Minibinder design against a bacterial guanylate cyclase domain-containing protein

The site on this bacterial guanylate cyclase domain-containing protein posed a mixed chemical problem: nonpolar helix and strand surfaces lay among many acidic side chains. A binder had to cover the greasy parts while leaving the nearby charges with water or a partner. All structures and binding effects described here were computed, not measured.

Target sequence: MAVPDENDDTPLSLRNSRATLDRLLDDMIETPDRMATLAETIEQVFCETRAVMVLDMSGFSRTTQRHGIAAFLLMVHQMKRLAMPEIEDKGGLLVKAEADNLYCLFDTTDDAVRAARAIVRQLKAANLILPEDRRLYASIGIGYGAVLNIDDEDLFGDEMNLACKLGEDIAARSEILLTEAARATLTLKTVETRPEQLSISGLALNYHMVL

Starting binder, 70 residues with two helices at the interface: SRRRRSRLLRALFSLFLRFLRAFMAAHNAGERRGDDDDEDAEEDFLASEEGLRSFLEQFLRFRREAREDS

Predicted complex (target, then binder):
């Protein structure tokens, strides 16, 4: 007669977790007829369109060589104490903290830029009283686009990779760099940017510096 | 090393996301006339069911082998 309409806990079994992703990927291979349905499920559960911010703690690795791991851990702790309130105040989420990098999500590029500028300002203020070998510097890259978020513990995607390259490899101390996609979604009228280009072996990378 | 593995996994997951989004975009767009300009053969493969599945088989094989070698 009546079909049981609620003996399936699909929402609980589709939690964003690595185990769930692995199961869905296996199902896509084993059940080709369900390819579109499974792909849609993965997109709904794991894919987000967000601003991503990569904060690189410039020079902290050299602190380990000179002053030991305890000094490095202290400086990482101090950086997080200054950065986290600004991230949270702008509605950001810290997804992952690796040794000398923070990886964050924001709903918009505007929020990410506001957080980034506030962080640089707070570090500059803290450095007025810190000894020279303990000063805190950040290099920041911001992207905007589709990301794969696994369990709020790992972020993947082209814009994540670009933000990493900008923040970890290109940005100088206290610089905030935007991918082209992030710049295109920036709507803050009070924030000026300057287009930049890096050319390596004939390949050009276009980005924007926040002034 | 673990750092080299981590960079490779990031690249592979990013490529997976590109395949997934291309496939879903093509699938949601519905039908077409059937005589497309073939200027974007790579994009057509990325959007195809065969392309996504082929990538997945290689990606999962790589992850399995990486675990066994560690």
């Amino acid at each position: 007669m009546a079909v049981p309409d609620e003996n399936d806990d699909t929402p609980l079994s589709l939690r964003n977790s690595r185990a769930t992703l692995d199961r869905l990927l296996d199902d896509m291979i084993e059940t080709p007829d369900r390819m579109a349905t499974l792909a849609e499920t993965i997109e709904q559960v794991f894919c987000e369109t967000r601003a991503v911010m990569v904060l690189d703690m410039s020079g902290f690795s050299r602190t380990t060589q000179r002053h030991g791991i305890a000094a490095f851990l202290l400086m990482v702790h101090q950086m997080k104490r200054l950065a986290m309130p600004e991230i949270e105040d702008k509605g950001g989420l810290l997804v992952k903290a690796e040794a000398d990098n923070l990886y964050c999500l924001f709903d918009t590029t505007d929020d990410a830029v506001r957080a980034a500028r506030a962080i640089v300002r707070q570090l500059k203020a803290a450095n007025l009283i810190l000894p020279e070998d303990r000063r805190l510097y950040a290099s920041i890259g911001i992207g905007y686009g589709a990301v794969l978020n696994i369990d709020d513990e790992d972020l993947f995607g082209d814009e994540m990779n670009l933000a990493c390259k900008l923040g970890e490899d290109i940005a100088a101390r206290s610089e905030i760099l935007l991918t082209e996609a992030a710049r295109a979604t920036l709507t803050l009228k009070t924030v000026e940017t300057r287009p930049e280009q890096l050319s390596i072996s004939g390949l050009a990378l276009n980005y924007h510096m926040v002034l | 090393s673990r750092r080299r593995r981590s960079r490779l996994l990031r690249a592979l997951f990013s490529l997976f996301l590109r395949f997934l989004r291309a496939f879903m975009a093509a699938h949601n767009a519905g039908e077409r006339r059937g005589d497309d300009d073939d200027e974007d053969a790579e994009e057509d493969f990325l959007a195809s069911e065969e392309g996504l599945r082929s990538f997945l088989e290689q990606f999962l094989r790589f992850r399995r082998e990486a675990r066994e070698d560690s």

Mutations always refer to the binder. Each variant was made from, and compared with, the parent, meaning the best design up to that point.

1. Our calculations indicated that p.Asn28Arg favored complex formation with the target. Asn28, in the binder's first helix, had no lasting contact, whereas arginine formed a salt bridge with target Glu43. The longer, positive side chain probably paid off by reaching this acid. The variant became the parent.

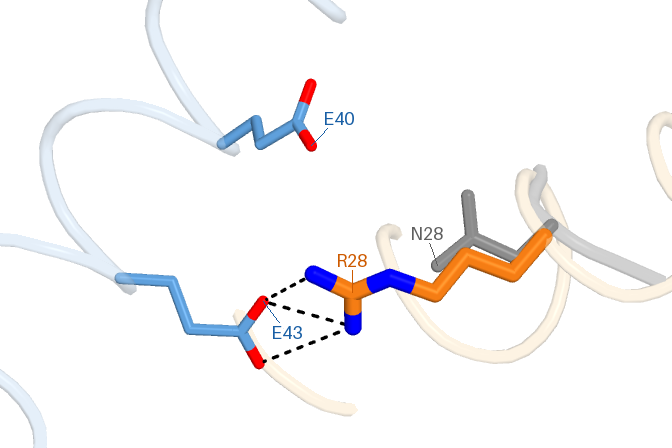
Close-up of p.Asn28Arg near target Glu40 and Glu43, with the old side chain gray, the new one orange and target residues blue. Only one of the repeated predictions is pictured each time, with dashes for its possible hydrogen bonds; only those that persist from model to model count as bonds in the text.

2. Note re p.Arg53Met: predicted affinity stayed about the same. In the second helix, Arg53 had hydrogen-bonded to the backbone of target Ile29 and lain against Pro32 and Met35. Methionine made only nonpolar contacts, with Ile29 and Met35, suggesting that the charge and hydrogen bond were dispensable. The parent was kept.

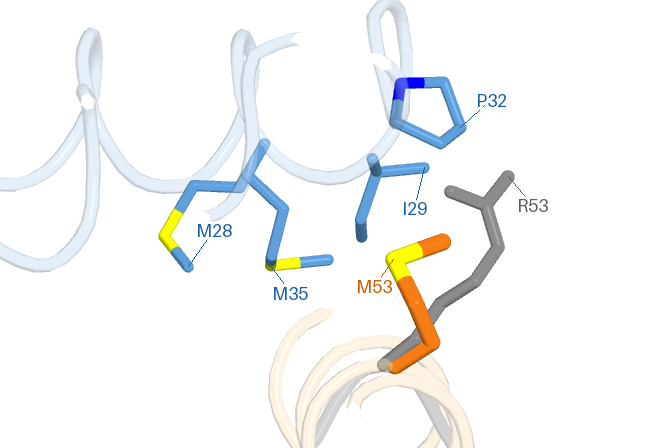
p.Arg53Met with target Ile29, Pro32 and Met35.

3. The p.Met24Glu + p.Arg53Glu + p.Arg63Ile variant's computed affinity sank far below the parent's, and it was dropped. No reliable complex was modelled, so the new contacts were unknown. Met24 had rested against target Ala39, Glu40 and Glu43, where another acid might be repelled, and isoleucine could not replace the salt bridge from Arg63 to target Asp22. Glu53 added further negative charge facing an acidic target.

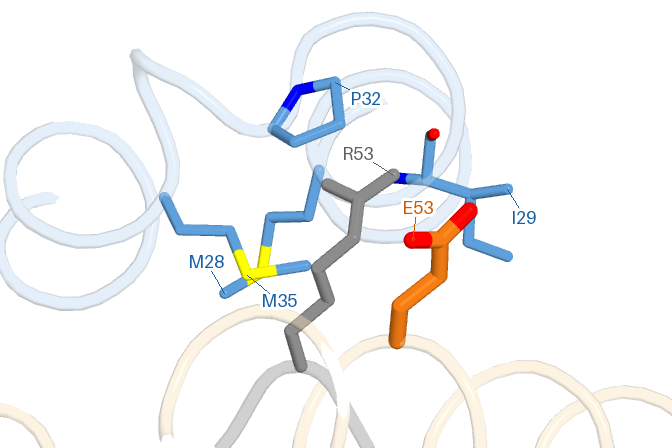
p.Arg53Glu with target Ile29, Pro32 and Met35.

4. Our calculations indicated that p.Phe13Val + p.Arg18Leu + p.Glu57Asp strongly disfavored complex formation. The variant could not be placed with confidence and was discarded. Phe13 had covered target Leu148, Ile150 and Phe156, binder Arg18 had paired with target Asp158, and Glu57 had touched target Ile29. Lost bulk at 13 and lost charge at 18 were both plausible causes.

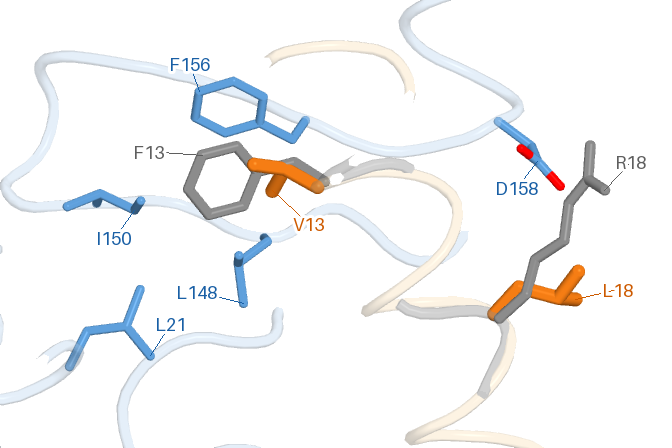
p.Phe13Val and p.Arg18Leu with target Leu148, Ile150, Phe156 and Asp158.

5. Note re p.Phe13Tyr + p.Leu17Phe + p.Phe23Tyr: predicted affinity improved, making this the parent. Leu17 had touched target Ala146 and Val147; the larger Phe17 also reached Cys47 and Leu148. Tyr13 gave up Leu148 but kept target Ile150 and Phe156. Tyr23 retained the contacts with target Met35, Ala36 and Ala39 and added a hydrogen bond to the Ala36 backbone. Fuller coverage of the strands and the new bond may both have helped.

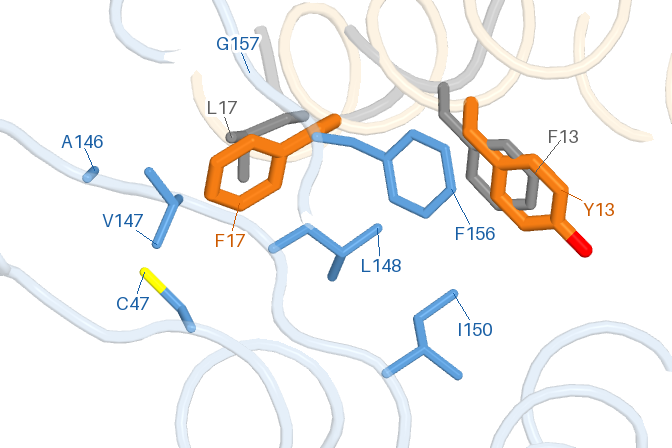
p.Leu17Phe and p.Phe13Tyr with target Cys47, Ala146, Val147, Leu148, Ile150 and Phe156.

6. The p.Ser14Ala + p.Phe17Tyr + p.Tyr23Phe variant's modelled affinity fell far below that of the parent, which was retained. Ala14 and Phe23 lacked the hydroxyls that had bonded to the backbones of target Gly157 and Ala36, respectively. Tyr17 kept the same neighbors but brought a hydroxyl into largely nonpolar surroundings, possibly at a desolvation cost. A new salt bridge from binder Arg10 to target Glu168 evidently did not compensate.

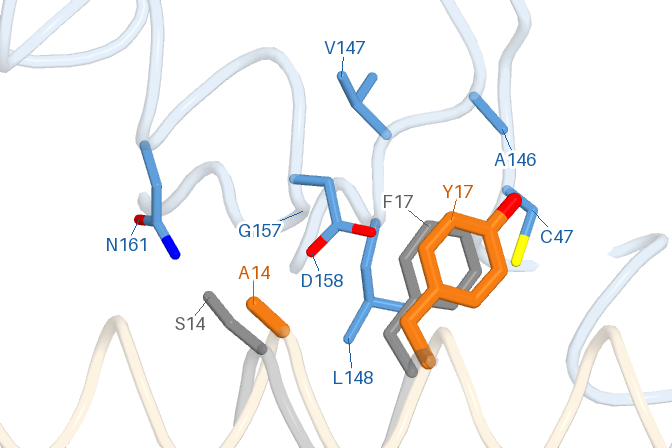
p.Phe17Tyr and p.Ser14Ala with target Cys47, Val147, Leu148, Gly157 and Asn161.

7. Our calculations indicated that p.Met24Leu + p.Leu60Phe + p.Arg67Glu favored complex formation. Leu24 kept methionine's neighbors. Leu60 had touched target Leu25 and Ile29, whereas Phe60 lay across Asp22, Leu25 and Asp26. Arg67 had only grazed target Asp22, but Glu67 formed a salt bridge with target Arg18. Binder Arg10 also paired with target Glu168, and binder Phe59 reached target Leu25. The broader ring and the charge reversal were plausible contributors, and all three mutations were carried forward.

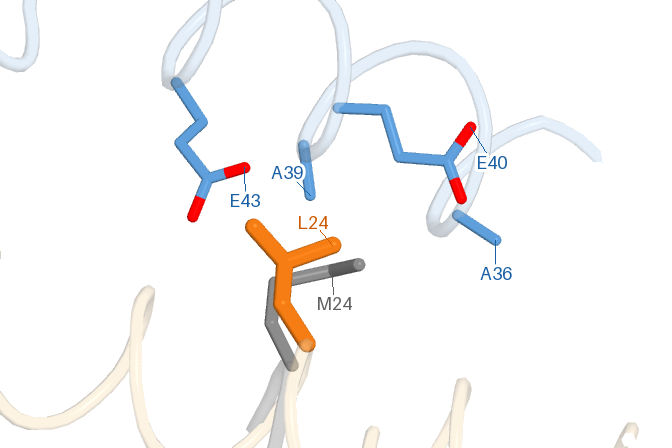
p.Met24Leu with target Ala39, Glu40 and Glu43.

8. Note re p.Ser6Arg + p.Phe16Leu + p.Glu49Phe: computed affinity increased, and the variant became the parent. Ser6 had hardly reached target Glu98, while Arg6 formed a salt bridge with it. Leu16 kept target Leu25 but gave up Ile42 and Leu148. Phe49 offered target Met35 a nonpolar partner in place of an acid. Binder Leu20 also gained target Met28, and Phe60 gained target Ile29, so repacking may have contributed alongside the new charge pair.

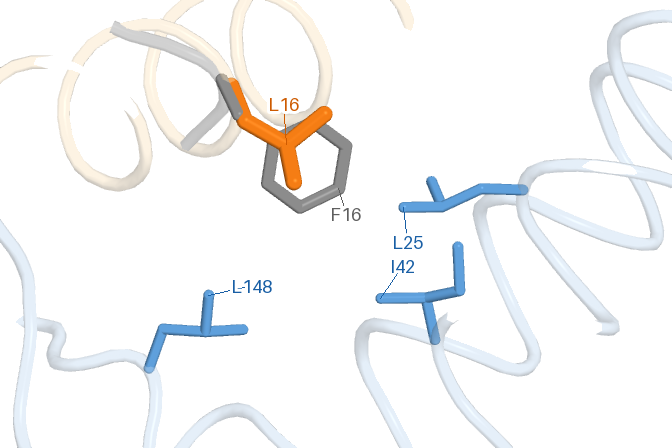
p.Phe16Leu with target Leu25, Ile42 and Leu148.

9. The p.Arg53His variant's predicted affinity stayed roughly level with the parent's, and it was not adopted. Histidine preserved the contacts with target Pro32 and Met35 and added a hydrogen bond to the Ile29 backbone. As in variant 2, that bond seemed to matter little.

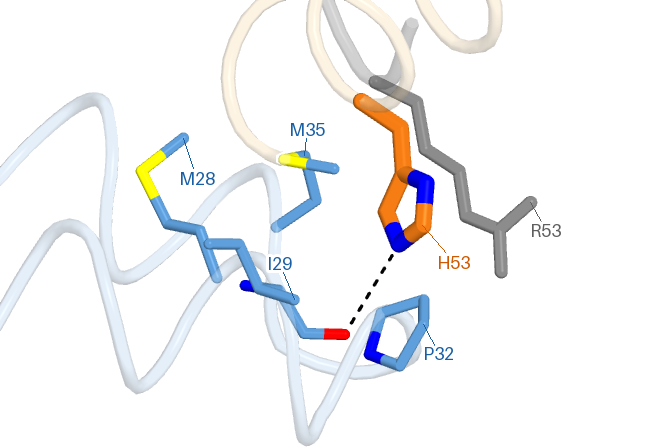
p.Arg53His with target Ile29, Pro32 and Met35.

10. Our calculations indicated that p.Ala11Asp + p.His27Tyr + p.Leu56Ile was essentially neutral toward complex formation. Ala11 had no regular partner, and Asp11 only brushed target Asn161. Tyr27 rested on target Ala36 as histidine had, and Ile56 retained target Leu25, Met28 and Ile29. These largely conserved contacts fitted the outcome, and the parent remained.

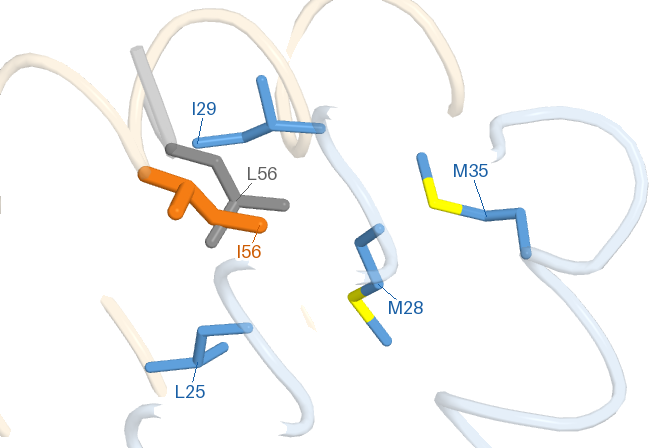
p.Leu56Ile with target Leu25, Met28 and Ile29.

11. Note re p.Arg10Lys + p.Phe17Leu + p.Glu67Arg: predicted affinity weakened, so the parent stayed. Lys10 kept target Phe156 but lost arginine's hydrogen bond to Tyr103, contact with Cys164 and salt bridge with Glu168, perhaps because it is shorter and lacks the broad guanidinium group. Leu17 no longer reached target Cys47 or Leu148. Arg67 put a like charge beside target Arg18 where there had been a salt bridge. Any of these could have contributed.

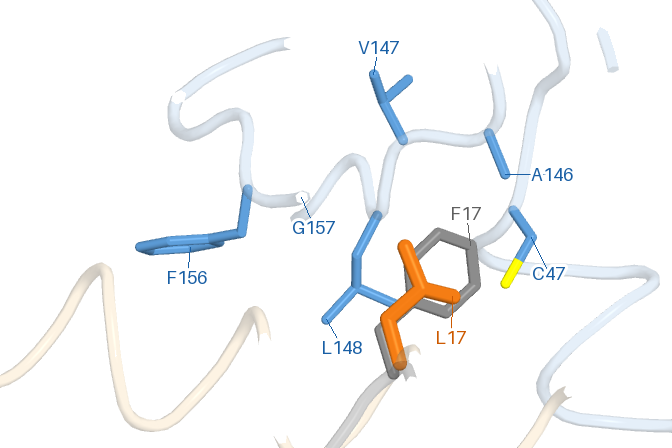
p.Phe17Leu with target Cys47, Ala146, Val147 and Leu148.

12. The p.Tyr13Ala variant's computed affinity dropped far below the parent's, and it was set aside. Tyrosine had spanned target Ile150 and Phe156; alanine reached only Phe156. As a lone mutation, this directly implicated position 13, presumably because a methyl group left much of the hydrophobic patch uncovered.

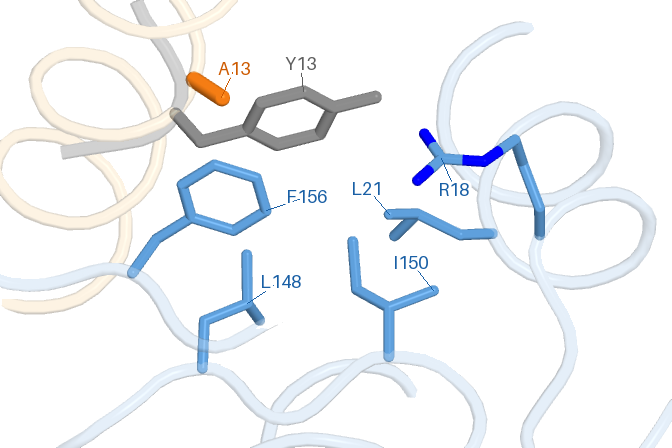
p.Tyr13Ala with target Leu148, Ile150 and Phe156.

13. Our calculations indicated that p.Arg10Asp + p.Arg21Glu + p.Tyr23Phe strongly disfavored complex formation. No dependable binding arrangement emerged, and the parent was kept. Asp10 would have set a short acid where arginine had paired with target Glu168. Binder Arg21 had only skimmed target Ala146, but reversing it made the binder more negative still. Phe23 could not hydrogen-bond to target Ala36, though earlier parents had tolerated that.

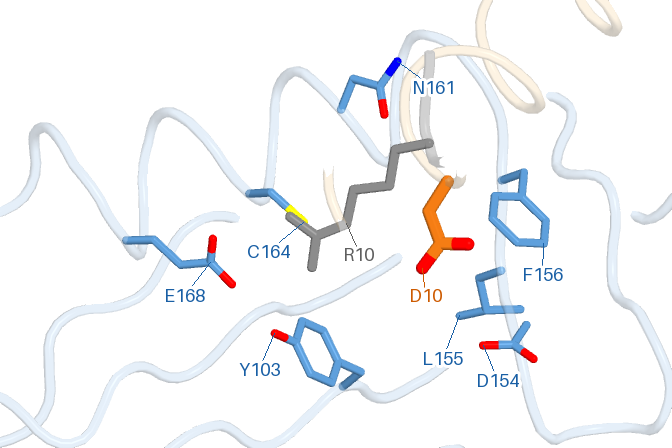
p.Arg10Asp, with the variant laid onto the parent's pose, near target Tyr103, Phe156, Cys164 and Glu168.

14. Note re p.Ser14Arg + p.Tyr23Pro + p.Phe60Ala: predicted affinity weakened greatly. The modelled placement was uncertain, and the variant was dropped. Ser14 had hydrogen-bonded to target Gly157 and Asn161, in a spot that may have been too tight for arginine. Pro23 removed the ring beside target Met35 and risked distorting the first helix, while Ala60 removed the ring over target Leu25 and Ile29.

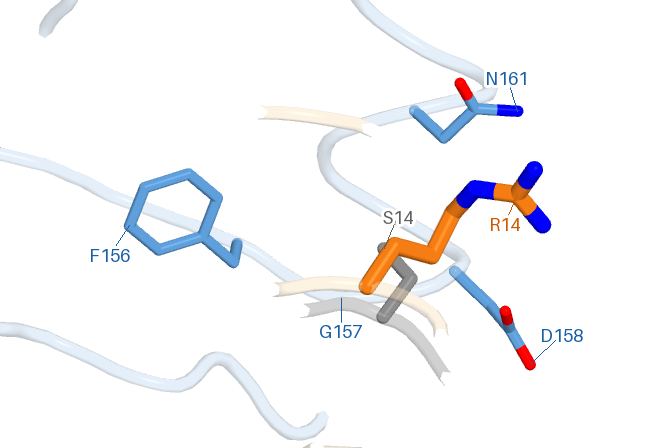
p.Ser14Arg with target Gly157, Asp158 and Asn161.

15. The p.Arg18His + p.Arg28His + p.Leu56Phe variant's predicted affinity sank far below that of the parent, which was retained. Shorter and mostly uncharged, the histidines lost the salt bridges to target Asp158 and Glu43, respectively. Leu56 had nestled among target Leu25, Met28 and Ile29, but Phe56 made no persistent contact. Binder Leu52 also lost target Met28 and Met35, suggesting that the second helix had been displaced, possibly by the bulkier ring.

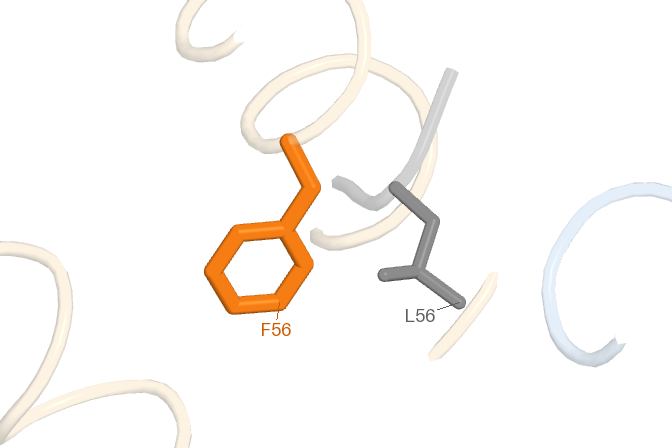
p.Leu56Phe, with the parent laid onto the variant's pose and no target residue near enough to draw.

16. Our calculations indicated that p.Tyr13His + p.Leu56Met + p.Phe60Tyr strongly disfavored complex formation, and it was not carried forward. His13 kept target Phe156 but lost Ile150, as alanine had. Met56 preserved leucine's contacts. Phe60 had covered target Asp22, Leu25, Asp26 and Ile29, yet Tyr60 merely grazed Asp26. Greater polarity at 13 and 60 may have undermined the hydrophobic contacts of both helices.

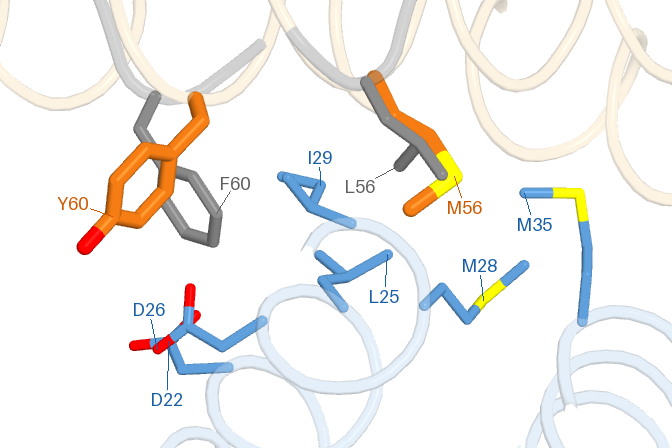
p.Phe60Tyr and p.Leu56Met with target Asp22, Leu25, Asp26, Met28 and Ile29.

17. Note re p.Leu9Phe + p.Arg18Gln + p.Arg63Lys: modelled affinity weakened, leaving the parent in place. Phe9, like leucine, scarcely reached target Phe156. Gln18 replaced the salt bridge to target Asp158 with a hydrogen bond. Lys63 still paired with target Asp22 but left target Arg18, shedding both a contact and a likely repulsion. The lost charge at binder position 18 was a plausible cause, though it was not tested alone.

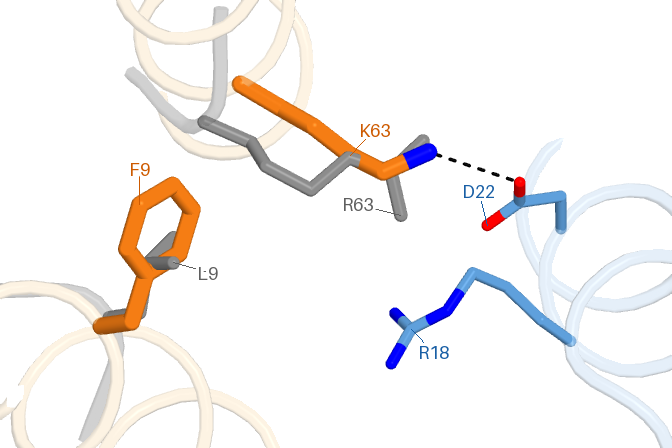
p.Arg63Lys and p.Leu9Phe with target Arg18 and Asp22.

The best design overall was variant 8, which accumulated the mutations of variants 1, 5, 7 and 8. It had a confidently modelled interface and was predicted to bind far better than the starting design.

Final sequence: SRRRRRRLLRALYSLLFRFLRAYLAAHRAGERRGDDDDEDAEEDFLASFEGLRSFLEQFFRFRREAEEDS

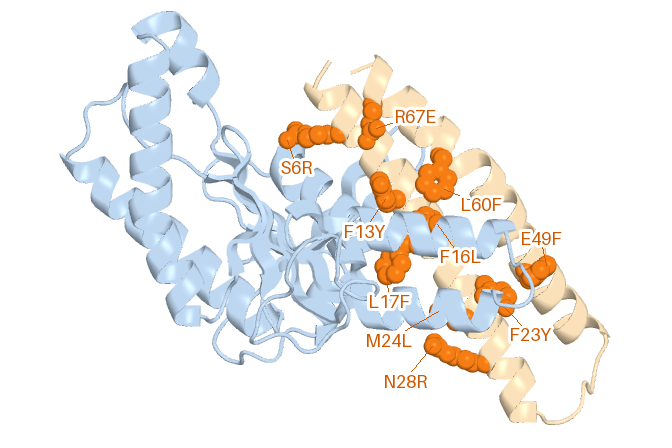
The whole final complex, with the target pale blue, the binder pale orange and side chains that differ from the start as orange spheres.

The predictions favored a hydrophobic center with matched charges around it. On the binder's first helix, this meant a large aromatic at 13 over target Ile150 and Phe156, phenylalanine at 17 against the strands, and hydrogen-bonding Ser14 and Tyr23. On the second, it meant an aliphatic residue at 56 and phenylalanine at 60 over target Leu25 and Ile29. Binder arginines at 6, 10, 18 and 28 matched target Glu98, Glu168, Asp158 and Glu43, respectively, while a basic residue at 63 met target Asp22 and an acid at 67 met target Arg18. Position 53 accepted arginine, methionine or histidine.

Only the gain from Arg28 and the loss from Ala13 were isolated by single mutations, so the other preferences were inferred from combinations. With that caveat, the predictions favored avoiding small or more polar replacements for Tyr13, hydroxyls on the rings at 17 and 60, bulk at 14 and 56, proline within the first helix, and neutral or acidic replacements for the arginines facing the target's acids.